# Fitting an antibody to an acyl carrier protein

The surface we are covering is a largely hydrophobic stretch of helix, bordered by loops carrying acidic and aromatic side chains. It belongs to an acyl carrier protein from Alphaproteobacteria, and our binder is an antibody Fv.

Here is the target: MASVKEIVLGAIKDINEDLDMEQFANPTDETPLYGDESELDSLSLVMLVGETEARINDEFDKAIVIASEKAMSMRNSPFRSIGALVEFIEGELAEA

Here is the starting antibody: VH: EVQLQQSGPELVKPGASVKISCKASGYDINDYAINWVKQSPEKSLEWIGEMIPVLGLDTYNQNFKAKATLTVDQSSSTAYMQLKSLTSEDSAVYYCARAVVTTDISYRGALDVWGTGTTVTVSS VL: DIQMTQSPASLSASVGATVTITCRTSENINNYLAWYQQRQGKSPQLLVYAASNLFDGVPSRFSGSGSGTQYSLKINSLQSEDVARYYCQHGRGYPYTFGGGTQLEIK

The predicted pose of the binder on its target:
Amino acid sequence: MASVKEIVLGAIKDINEDLDMEQFANPTDETPLYGDESELDSLSLVMLVGETEARINDEFDKAIVIASEKAMSMRNSPFRSIGALVEFIEGELAEA
Amino acid sequence: EVQLQQSGPELVKPGASVKISCKASGYDINDYAINWVKQSPEKSLEWIGEMIPVLGLDTYNQNFKAKATLTVDQSSSTAYMQLKSLTSEDSAVYYCARAVVTTDISYRGALDVWGTGTTVTVSS
Amino acid sequence: DIQMTQSPASLSASVGATVTITCRTSENINNYLAWYQQRQGKSPQLLVYAASNLFDGVPSRFSGSGSGTQYSLKINSLQSEDVARYYCQHGRGYPYTFGGGTQLEIK
């Protein structure tokens, strides 16, 4: 019953548990995940993507891949913000 | 026997470009990010940017956004940094260095293996 | 950007001495601090990560401590092979920044 956004926010909460990053105190669709305005380092970002993928596939009984050639080739990266990631995942689920 | 082997020294003219290679061996490059660091003749260290091969993402220190371009060729396990519009201020030793991206959060931002270094000398 | 103020810039000590290098940060870095050793003509090598965790293979005479905005690297029983330049670096977020370095010599 969890939405894609709820799953992404849950994964962020768990990754941020010991990091206490200000950008995730009151997250929105515009909250950055990757880029100049994000405090999320490469290790945390890769962990977030992997954890989100596992939870999404478990919740929706699917086998989507978030870290994919499709995601890497997009001009507007799905990893730039919470909203971008949610939208990408929803698109992948609709195609699966 | 994890190694980051960098290309050899470069002597170049002002205004030229160089492309430095960093060949990774002994590990899976998708488990790490590749960072690039400048060491000036005065021995100061300055972070240039990071490439995350598994996600195909790069990020840059604002001071280097107009200077550096980071790429990776996953089939050859080789990272590259291109420096353009070189001036004498770009004369330095350049290092690649890896950061763990798949496990223990305590390693956050730490650079556990450094490359052999590439000296770039820009003639005046 | 987080400023990293490393001190002293240089120091000289006898074999067997204990030395301490400090690193102050302009804001809390949540213990995401690393220490590196660079011997003459060599690449830097990781000594300490997360402020106090000794990297694999590093001698136990090295130790890191601190929290918040104040961190230290301590070398007990100084050896001649410890002659090197030492750097702190924060990894809290982008951009990563380094301290100015400390040159350690044996007198």
């Amino acid at each position: 019953m969890a939405s894609v956004k709820e799953i992404v926010l849950g994964a962020i909460k768990d990754i941020n548990e010991d990091l206490d990053m200000e950008q995730f105190a009151n997250p929105t669709d515009e909250t950055p995940l990757y880029g100049d305005e994000s405090e999320l380092d490469s290790l945390s970002l890769v962990m977030l993507v992997g954890e989100t993928e596992a939870r999404i596939n478990d919740e929706f009984d699917k086998a989507i891949v978030i870290a994919s050639e499709k995601a890497m080739s997009m001009r507007n990266s799905p990893f730039r913000s919470i909203g971008a990631l949610v939208e990408f995942i929803e698109g992948e689920l609709a195609e699966a | 026997e994890v190694q980051l082997q960098q290309s050899g020294p470069e002597l170049v003219k002002p205004g030229a470009s160089v492309k430095i290679s960093c060949k990774a061996s002994g590990y899976d490059i998708n488990d790490y990010a590749i960072n690039w660091v400048k060491q000036s003749p005065e021995k100061s260290l300055e972070w240039i940017g990071e490439m995350i091969p598994v996600l195909g993402l790069d990020t840059y220190n604002q001071n280097f956004k107009a200077k550096a371009t980071l790429t990776v060729d996953q089939s050859s396990s080789t990272a590259y940094m291109q420096l353009k519009s070189l001036t004498s201020e770009d004369s330095a030793v350049y290092y690649c260095a890896r950061a763990v991206v798949t496990t223990d959060i305590s390693y956050r931002g730490a650079l556990d293996v450094w490359g052999t270094g590439t000296t770039v000398t820009v003639s005046s | 950007d987080i400023q990293m103020t490393q001190s002293p810039a240089s120091l000289s000590a006898s074999v067997g001495a204990t030395v301490t290098i400090t690193c102050r940060t302009s804001e809390n870095i949540n213990n995401y601090l690393a220490w590196y050793q660079q011997r003459q003509g060599k690449s830097p090598q990781l000594l300490v990560y997360a402020a106090s965790n000794l990297f694999d293979g590093v001698p136990s005479r090295f130790s890191g401590s601190g929290s918040g905005t104040q961190y230290s690297l301590k070398i007990n029983s100084l050896q001649s092979e410890d002659v090197a330049r030492y750097y702190c670096q924060h990894g809290r977020g982008y951009p990563y920044t380094f301290g100015g370095g400390t040159q350690l010599e044996i007198k």

Every structure and verdict here comes from computation rather than measurement. HC and LC mark the antibody's heavy and light chains, each numbered sequentially; unlabelled residues belong to the target. Each design is built from, and compared with, the best so far, our working design.

## HC Arg108→Pro + LC Arg92→Glu + LC Tyr94→Leu

We begin at the acidic loop. HC Arg108 forms a salt bridge with Asp41, LC Arg92 forms another with Glu39, and LC Tyr94 hydrogen-bonds to the Ser42 backbone.

These mutations are predicted to destabilize the complex severely. No reliable pose emerges, plausibly because both positive charges vanish and a glutamate approaches an acidic surface.

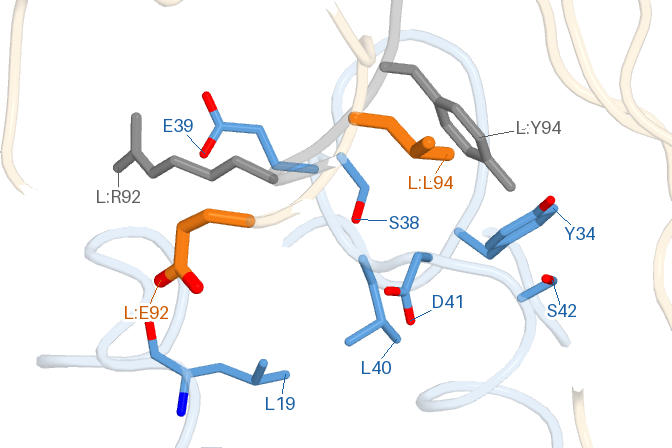
LC Tyr94→Leu + LC Arg92→Glu, with old side chains gray, new ones orange, and target residues, including Glu39 and Asp41, blue. Throughout, dashed lines are the polar contacts of just the one model drawn; the text follows the consensus of the predictions, so the two can differ.

## HC Thr59→Val + HC Tyr107→Trp + LC Tyr32→Gln + LC Tyr96→Phe

HC Thr59 lies against Tyr34, and LC Tyr32 against Leu19. HC Tyr107 grazes Leu43, and LC Tyr96 grazes Asp41.

Strong destabilization is predicted, and the antibody's placement is uncertain. Losing the aromatic cover on Leu19 may contribute.

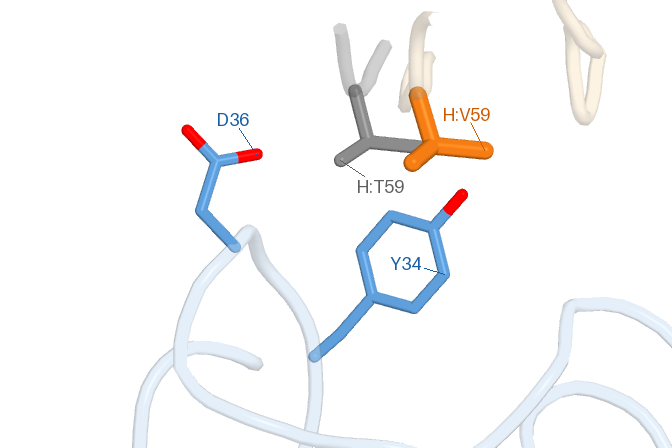
HC Thr59→Val beside Tyr34 and Asp36.

## HC Ile52→Phe + HC Asp58→Met + HC Arg108→Lys

HC Ile52 touches Tyr34 and Ser42, the HC Asp58 backbone hydrogen-bonds to Tyr34, and HC Arg108 engages Leu19, Glu39 and Asp41.

Predicted stability hardly changes, so we keep the working design. The pose shifts: phenylalanine meets Ser42, Leu43 and Val46, lysine meets Leu43, and methionine finds no steady partner. New helix contacts may offset the lost salt bridge.

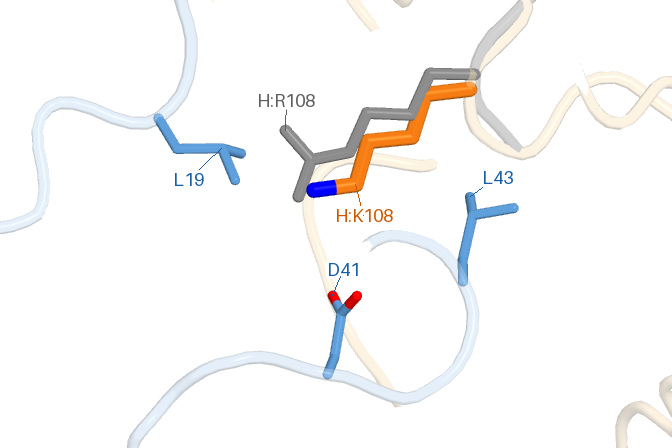
HC Arg108→Lys near Leu19, Asp41 and Leu43, with the old binder laid onto the new pose.

## HC Val101→Met + HC Arg108→Phe + LC Gly93→Asn

In CDR-H3, HC Val101 rests on Ser42, Leu43 and Val46, and HC Arg108 pairs with Asp41. LC Gly93 brushes Glu39.

This combination is predicted to destabilize the complex. Its contacts are uncertain, but phenylalanine's inability to pair with aspartate offers one explanation.

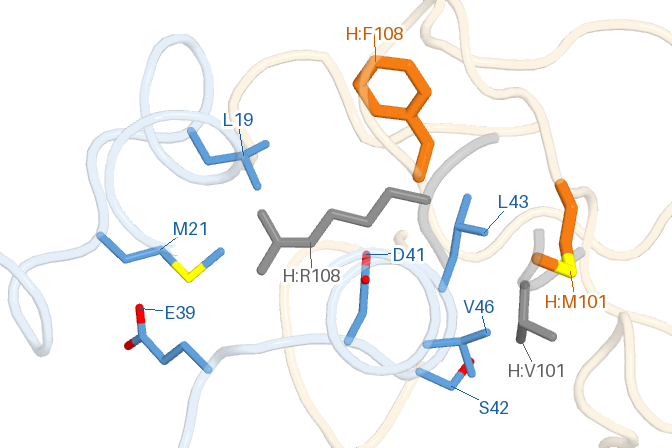
HC Arg108→Phe + HC Val101→Met around Asp41, Leu43 and Val46.

## HC Val100→Asp + HC Val101→Ile + LC Arg92→Lys + LC Tyr94→Phe

HC Val100 skims Leu43 while HC Val101 sits on the helix. In CDR-L3, LC Arg92 pairs with Glu39, and LC Tyr94 contacts Asp41 and Ser42.

The modelled complex is about as stable as before, and nothing is carried forward. Isoleucine keeps the helix contacts, lysine loses the salt bridge, and phenylalanine moves to Tyr34. Gains and losses may cancel.

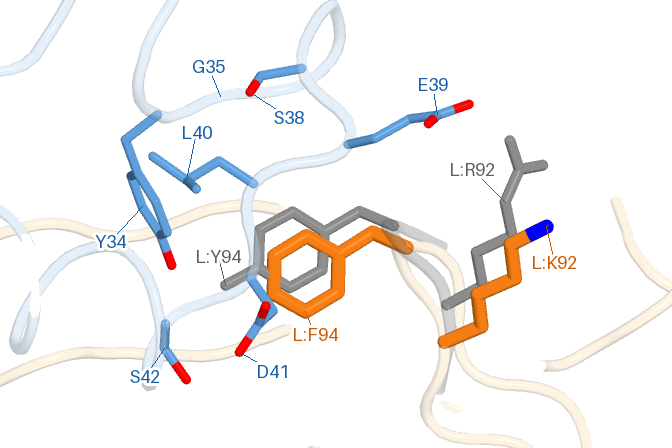
LC Tyr94→Phe + LC Arg92→Lys beside Tyr34, Glu39 and Asp41.

## HC Glu50→Ser + HC Leu57→Trp + LC Tyr96→Lys

In CDR-H2, HC Glu50 hydrogen-bonds to Ser42, and HC Leu57 nestles against Tyr34 and Phe79. LC Tyr96 just reaches Asp41.

The prediction is a greatly destabilized complex without a dependable pose. Serine may be too short for that hydrogen bond, or tryptophan too bulky beside the aromatic pair.

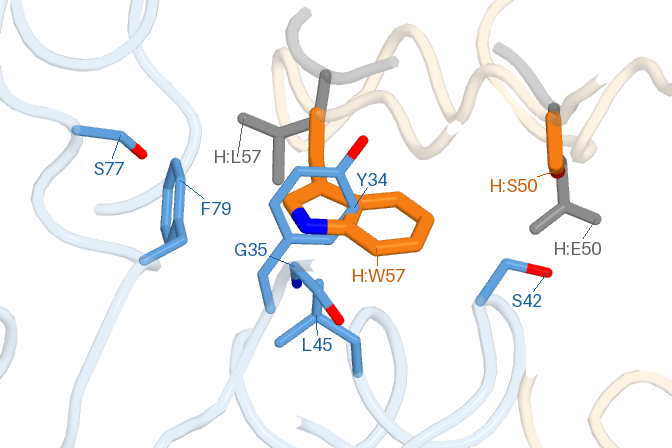
HC Leu57→Trp + HC Glu50→Ser near Tyr34, Ser42 and Phe79, with the variant laid onto the earlier pose.

## HC Leu57→Pro + HC Asp58→Thr + LC Gly93→Lys

HC Leu57 touches Tyr34 and Phe79, the HC Asp58 backbone bonds to Tyr34, and LC Gly93 lies at the edge of Glu39.

These mutations are predicted to leave stability essentially unchanged, so the working design stands. Proline retains both aromatic contacts. Threonine loses the backbone bond, but LC Tyr94 gains a hydrogen bond to Tyr34, perhaps compensating.

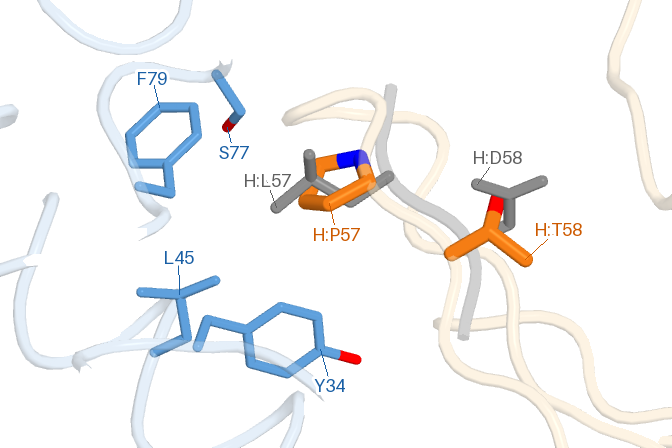
HC Leu57→Pro + HC Asp58→Thr beside Tyr34 and Phe79.

## HC Val100→Asp + HC Ser106→Glu + HC Arg108→Tyr + LC Gly93→Gln

Of these four, only HC Arg108 is firmly engaged, with Leu19, Glu39 and Asp41.

The set is predicted to destabilize the complex sharply, leaving the pose unresolved. Removing a positive charge while adding two negative ones probably suits this acidic region poorly.

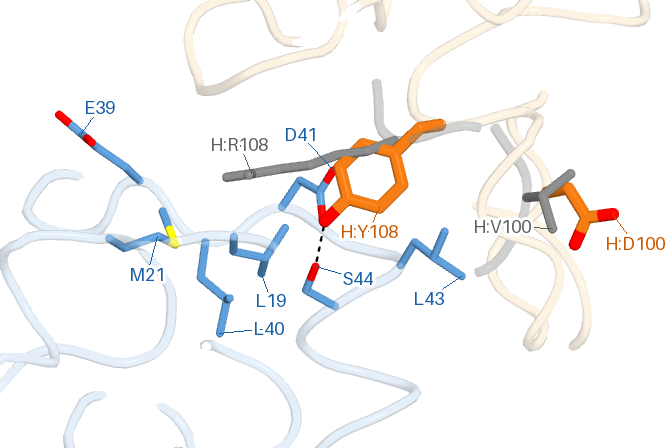
HC Arg108→Tyr + HC Val100→Asp near Glu39, Asp41 and Leu43.

## HC Glu50→Tyr + HC Leu55→Phe + HC Gly56→Gln + HC Leu57→Val

HC Leu55 covers Leu45, Val46, Val49, Ala67 and Phe79. Around it, HC Glu50 bonds to Ser42, HC Gly56 brushes Met72, and HC Leu57 meets the aromatic pair.

Destabilization is the predicted result. We have no trustworthy geometry, although three enlarged residues could crowd CDR-H2.

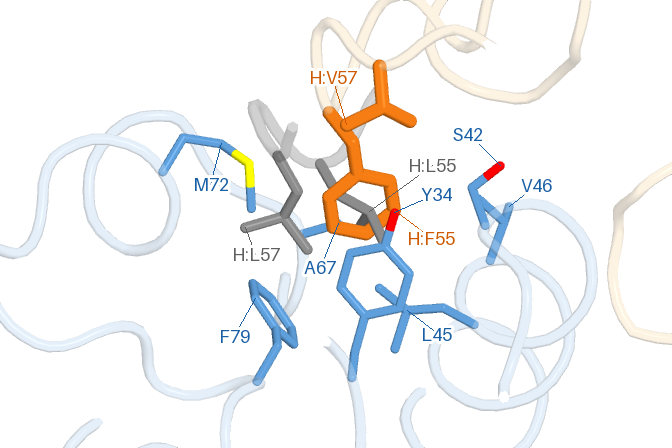
HC Leu55→Phe + HC Leu57→Val among Tyr34, Leu45, Ala67 and Phe79.

## HC Gly56→Phe + HC Thr59→Leu + HC Thr103→Met

HC Thr59 leans on Tyr34 and bonds to it through the backbone. HC Gly56 and HC Thr103 lightly touch Met72 and Met47, respectively.

Together, the mutations are predicted to destabilize the complex. The pose is uncertain; these larger hydrophobic groups may simply lack room.

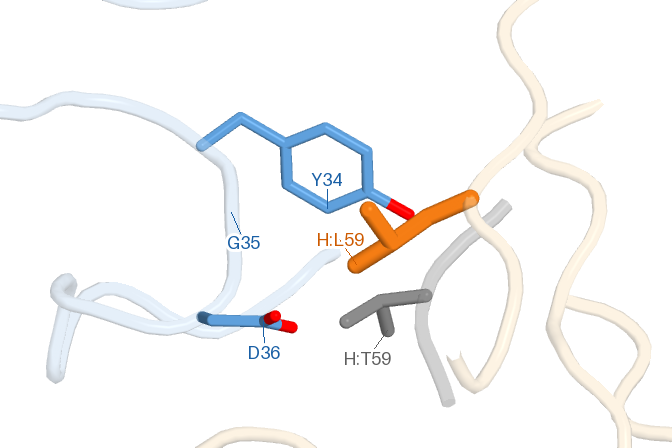
HC Thr59→Leu beside Tyr34, Gly35 and Asp36.

## HC Leu55→Lys

Now we change only HC Leu55, on the hydrophobic patch around Leu45 and Phe79.

Predicted stability stays about level, and the working design keeps leucine. Lysine contacts Ala67 and Met72, presumably through its hydrocarbon stem, while a new backbone hydrogen bond from HC Tyr60 to Asp36 may offset lost packing.

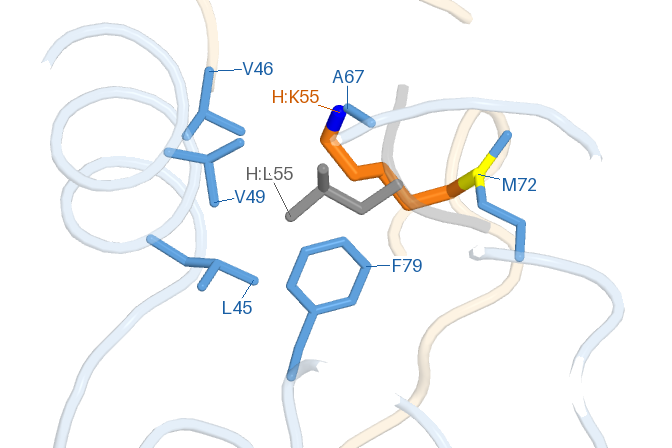
HC Leu55→Lys among Leu45, Ala67, Met72 and Phe79.

## HC Thr102→Leu + HC Asp104→Glu + HC Arg108→Ala + HC Gly109→Pro

HC Arg108 pairs with Asp41, which HC Gly109 grazes. HC Asp104 skims Leu43, and HC Thr102 has no steady partner.

We see a large predicted destabilization and no credible pose. Alanine cannot form the salt bridge, and proline may distort CDR-H3.

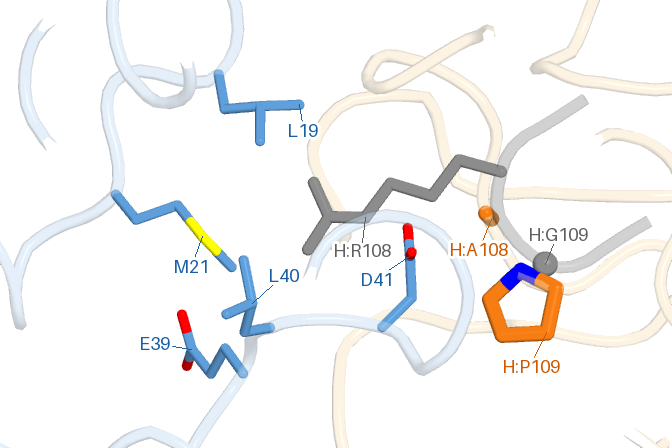
HC Arg108→Ala + HC Gly109→Pro near Leu19, Glu39 and Asp41.

## HC Thr59→Trp + HC Ile105→Val + HC Arg108→Asn + LC Tyr32→Leu

HC Ile105, HC Arg108 and LC Tyr32 all touch Leu19, while HC Thr59 touches Tyr34.

This design is predicted to destabilize the complex. Its contacts cannot be read reliably, but shrinking three neighbours of Leu19 and removing a charge could loosen that side.

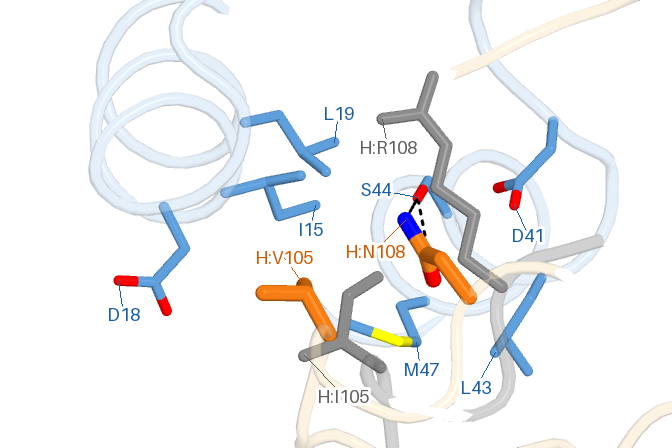
HC Arg108→Asn + HC Ile105→Val around Leu19, Asp41 and Leu43.

## HC Thr59→Ser + HC Ala99→Thr + LC Arg92→Lys

HC Thr59 sits against Tyr34, HC Ala99 makes no lasting contact, and LC Arg92 pairs with Glu39.

These mutations are predicted to stabilize the complex, and all three enter the working design. Serine stays against Tyr34 without the backbone bond, threonine brushes Ser42, and lysine gives up the salt bridge. LC Tyr94 now touches and hydrogen-bonds to Tyr34. The smaller serine may make room for this, though the same contacts appeared earlier without a net gain.

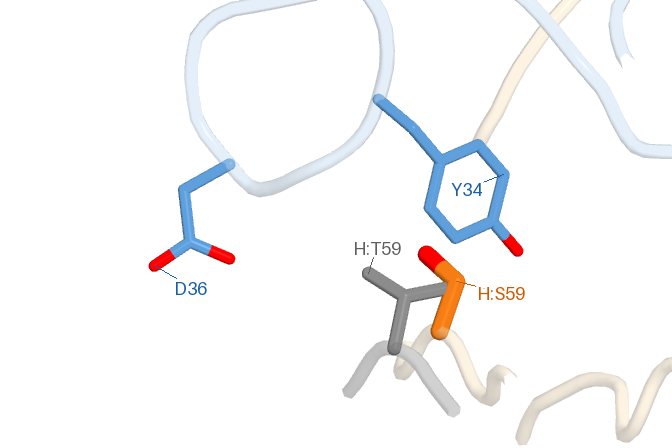
HC Thr59→Ser beside Tyr34 and Asp36.

## HC Val54→Ser + HC Leu57→Ile + HC Val101→Ile + HC Thr103→Ser

HC Val54 grazes Val46, Ala67 and Met72, and HC Thr103 grazes Met47. HC Leu57 meets the aromatic pair, and HC Val101 the helix.

Strong stabilization is predicted, making this the working design. Both isoleucines keep their predecessors' partners, and the new serines contact little. HC Leu55 leaves Val46, while HC Ser59 gains a hydrogen bond to the Gly35 backbone and the HC Tyr60 backbone gains one to Asp36. Better seating on that loop may explain the gain, but we cannot credit any single mutation.

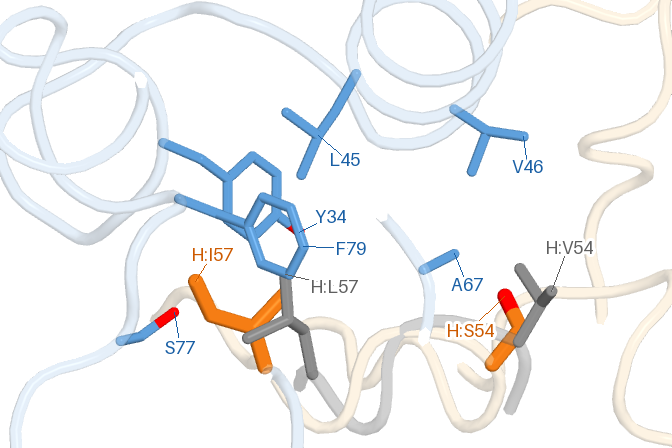
HC Leu57→Ile + HC Val54→Ser near Tyr34, Val46 and Phe79.

## HC Val100→Arg

HC Val100, in CDR-H3, makes only glancing contact with Leu43.

Arginine is predicted to stabilize the complex, and we keep it. It too merely skims Leu43, so contacts do not explain the result. Longer-range attraction to the acidic target is possible.

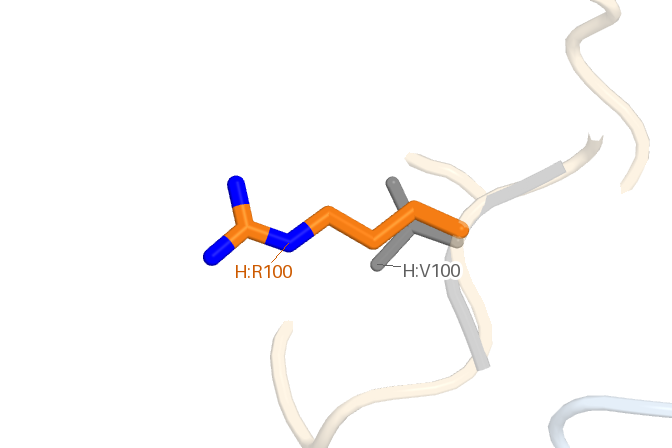
HC Val100→Arg, with no target residue close enough to draw.

## What this target wants from a binder

That last design is the best overall, with a complex predicted to be far more stable than at the start. It carries HC Val54→Ser + HC Leu57→Ile + HC Thr59→Ser + HC Ala99→Thr + HC Val100→Arg + HC Val101→Ile + HC Thr103→Ser + LC Arg92→Lys.

Here is its sequence: VH: EVQLQQSGPELVKPGASVKISCKASGYDINDYAINWVKQSPEKSLEWIGEMIPSLGIDSYNQNFKAKATLTVDQSSSTAYMQLKSLTSEDSAVYYCARTRITSDISYRGALDVWGTGTTVTVSS VL: DIQMTQSPASLSASVGATVTITCRTSENINNYLAWYQQRQGKSPQLLVYAASNLFDGVPSRFSGSGSGTQYSLKINSLQSEDVARYYCQHGKGYPYTFGGGTQLEIK

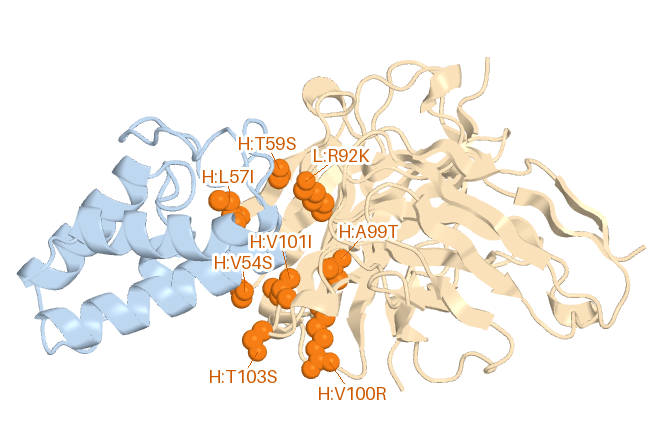
The final complex, with the target pale blue, the binder pale orange, and side chains that differ from the start as orange spheres.

The predictions favor medium-sized aliphatic side chains over the hydrophobic surface: HC Ile101 on Leu43 and Val46, HC Ile57 against Tyr34 and Phe79, and HC Leu55 nearby, although lysine is tolerated there. Around these they favor hydrogen bonding, with a small HC Ser59 at Gly35, HC Glu50 at Ser42, and LC Tyr94 linking Tyr34 to the acidic loop.

They also favor positive charge. HC Arg108 pairs with Asp41, framework HC Lys65 pairs with Asp36, and HC Arg100 is the only gain traced to a single mutation. The salt bridge to Glu39, however, appears dispensable.

The warnings are less certain, because they come from combined mutations. The predictions discourage uncharged residues at HC position 108, larger or more hydrophobic replacements for threonine at HC position 59, and several bulky additions to CDR-H2 at once.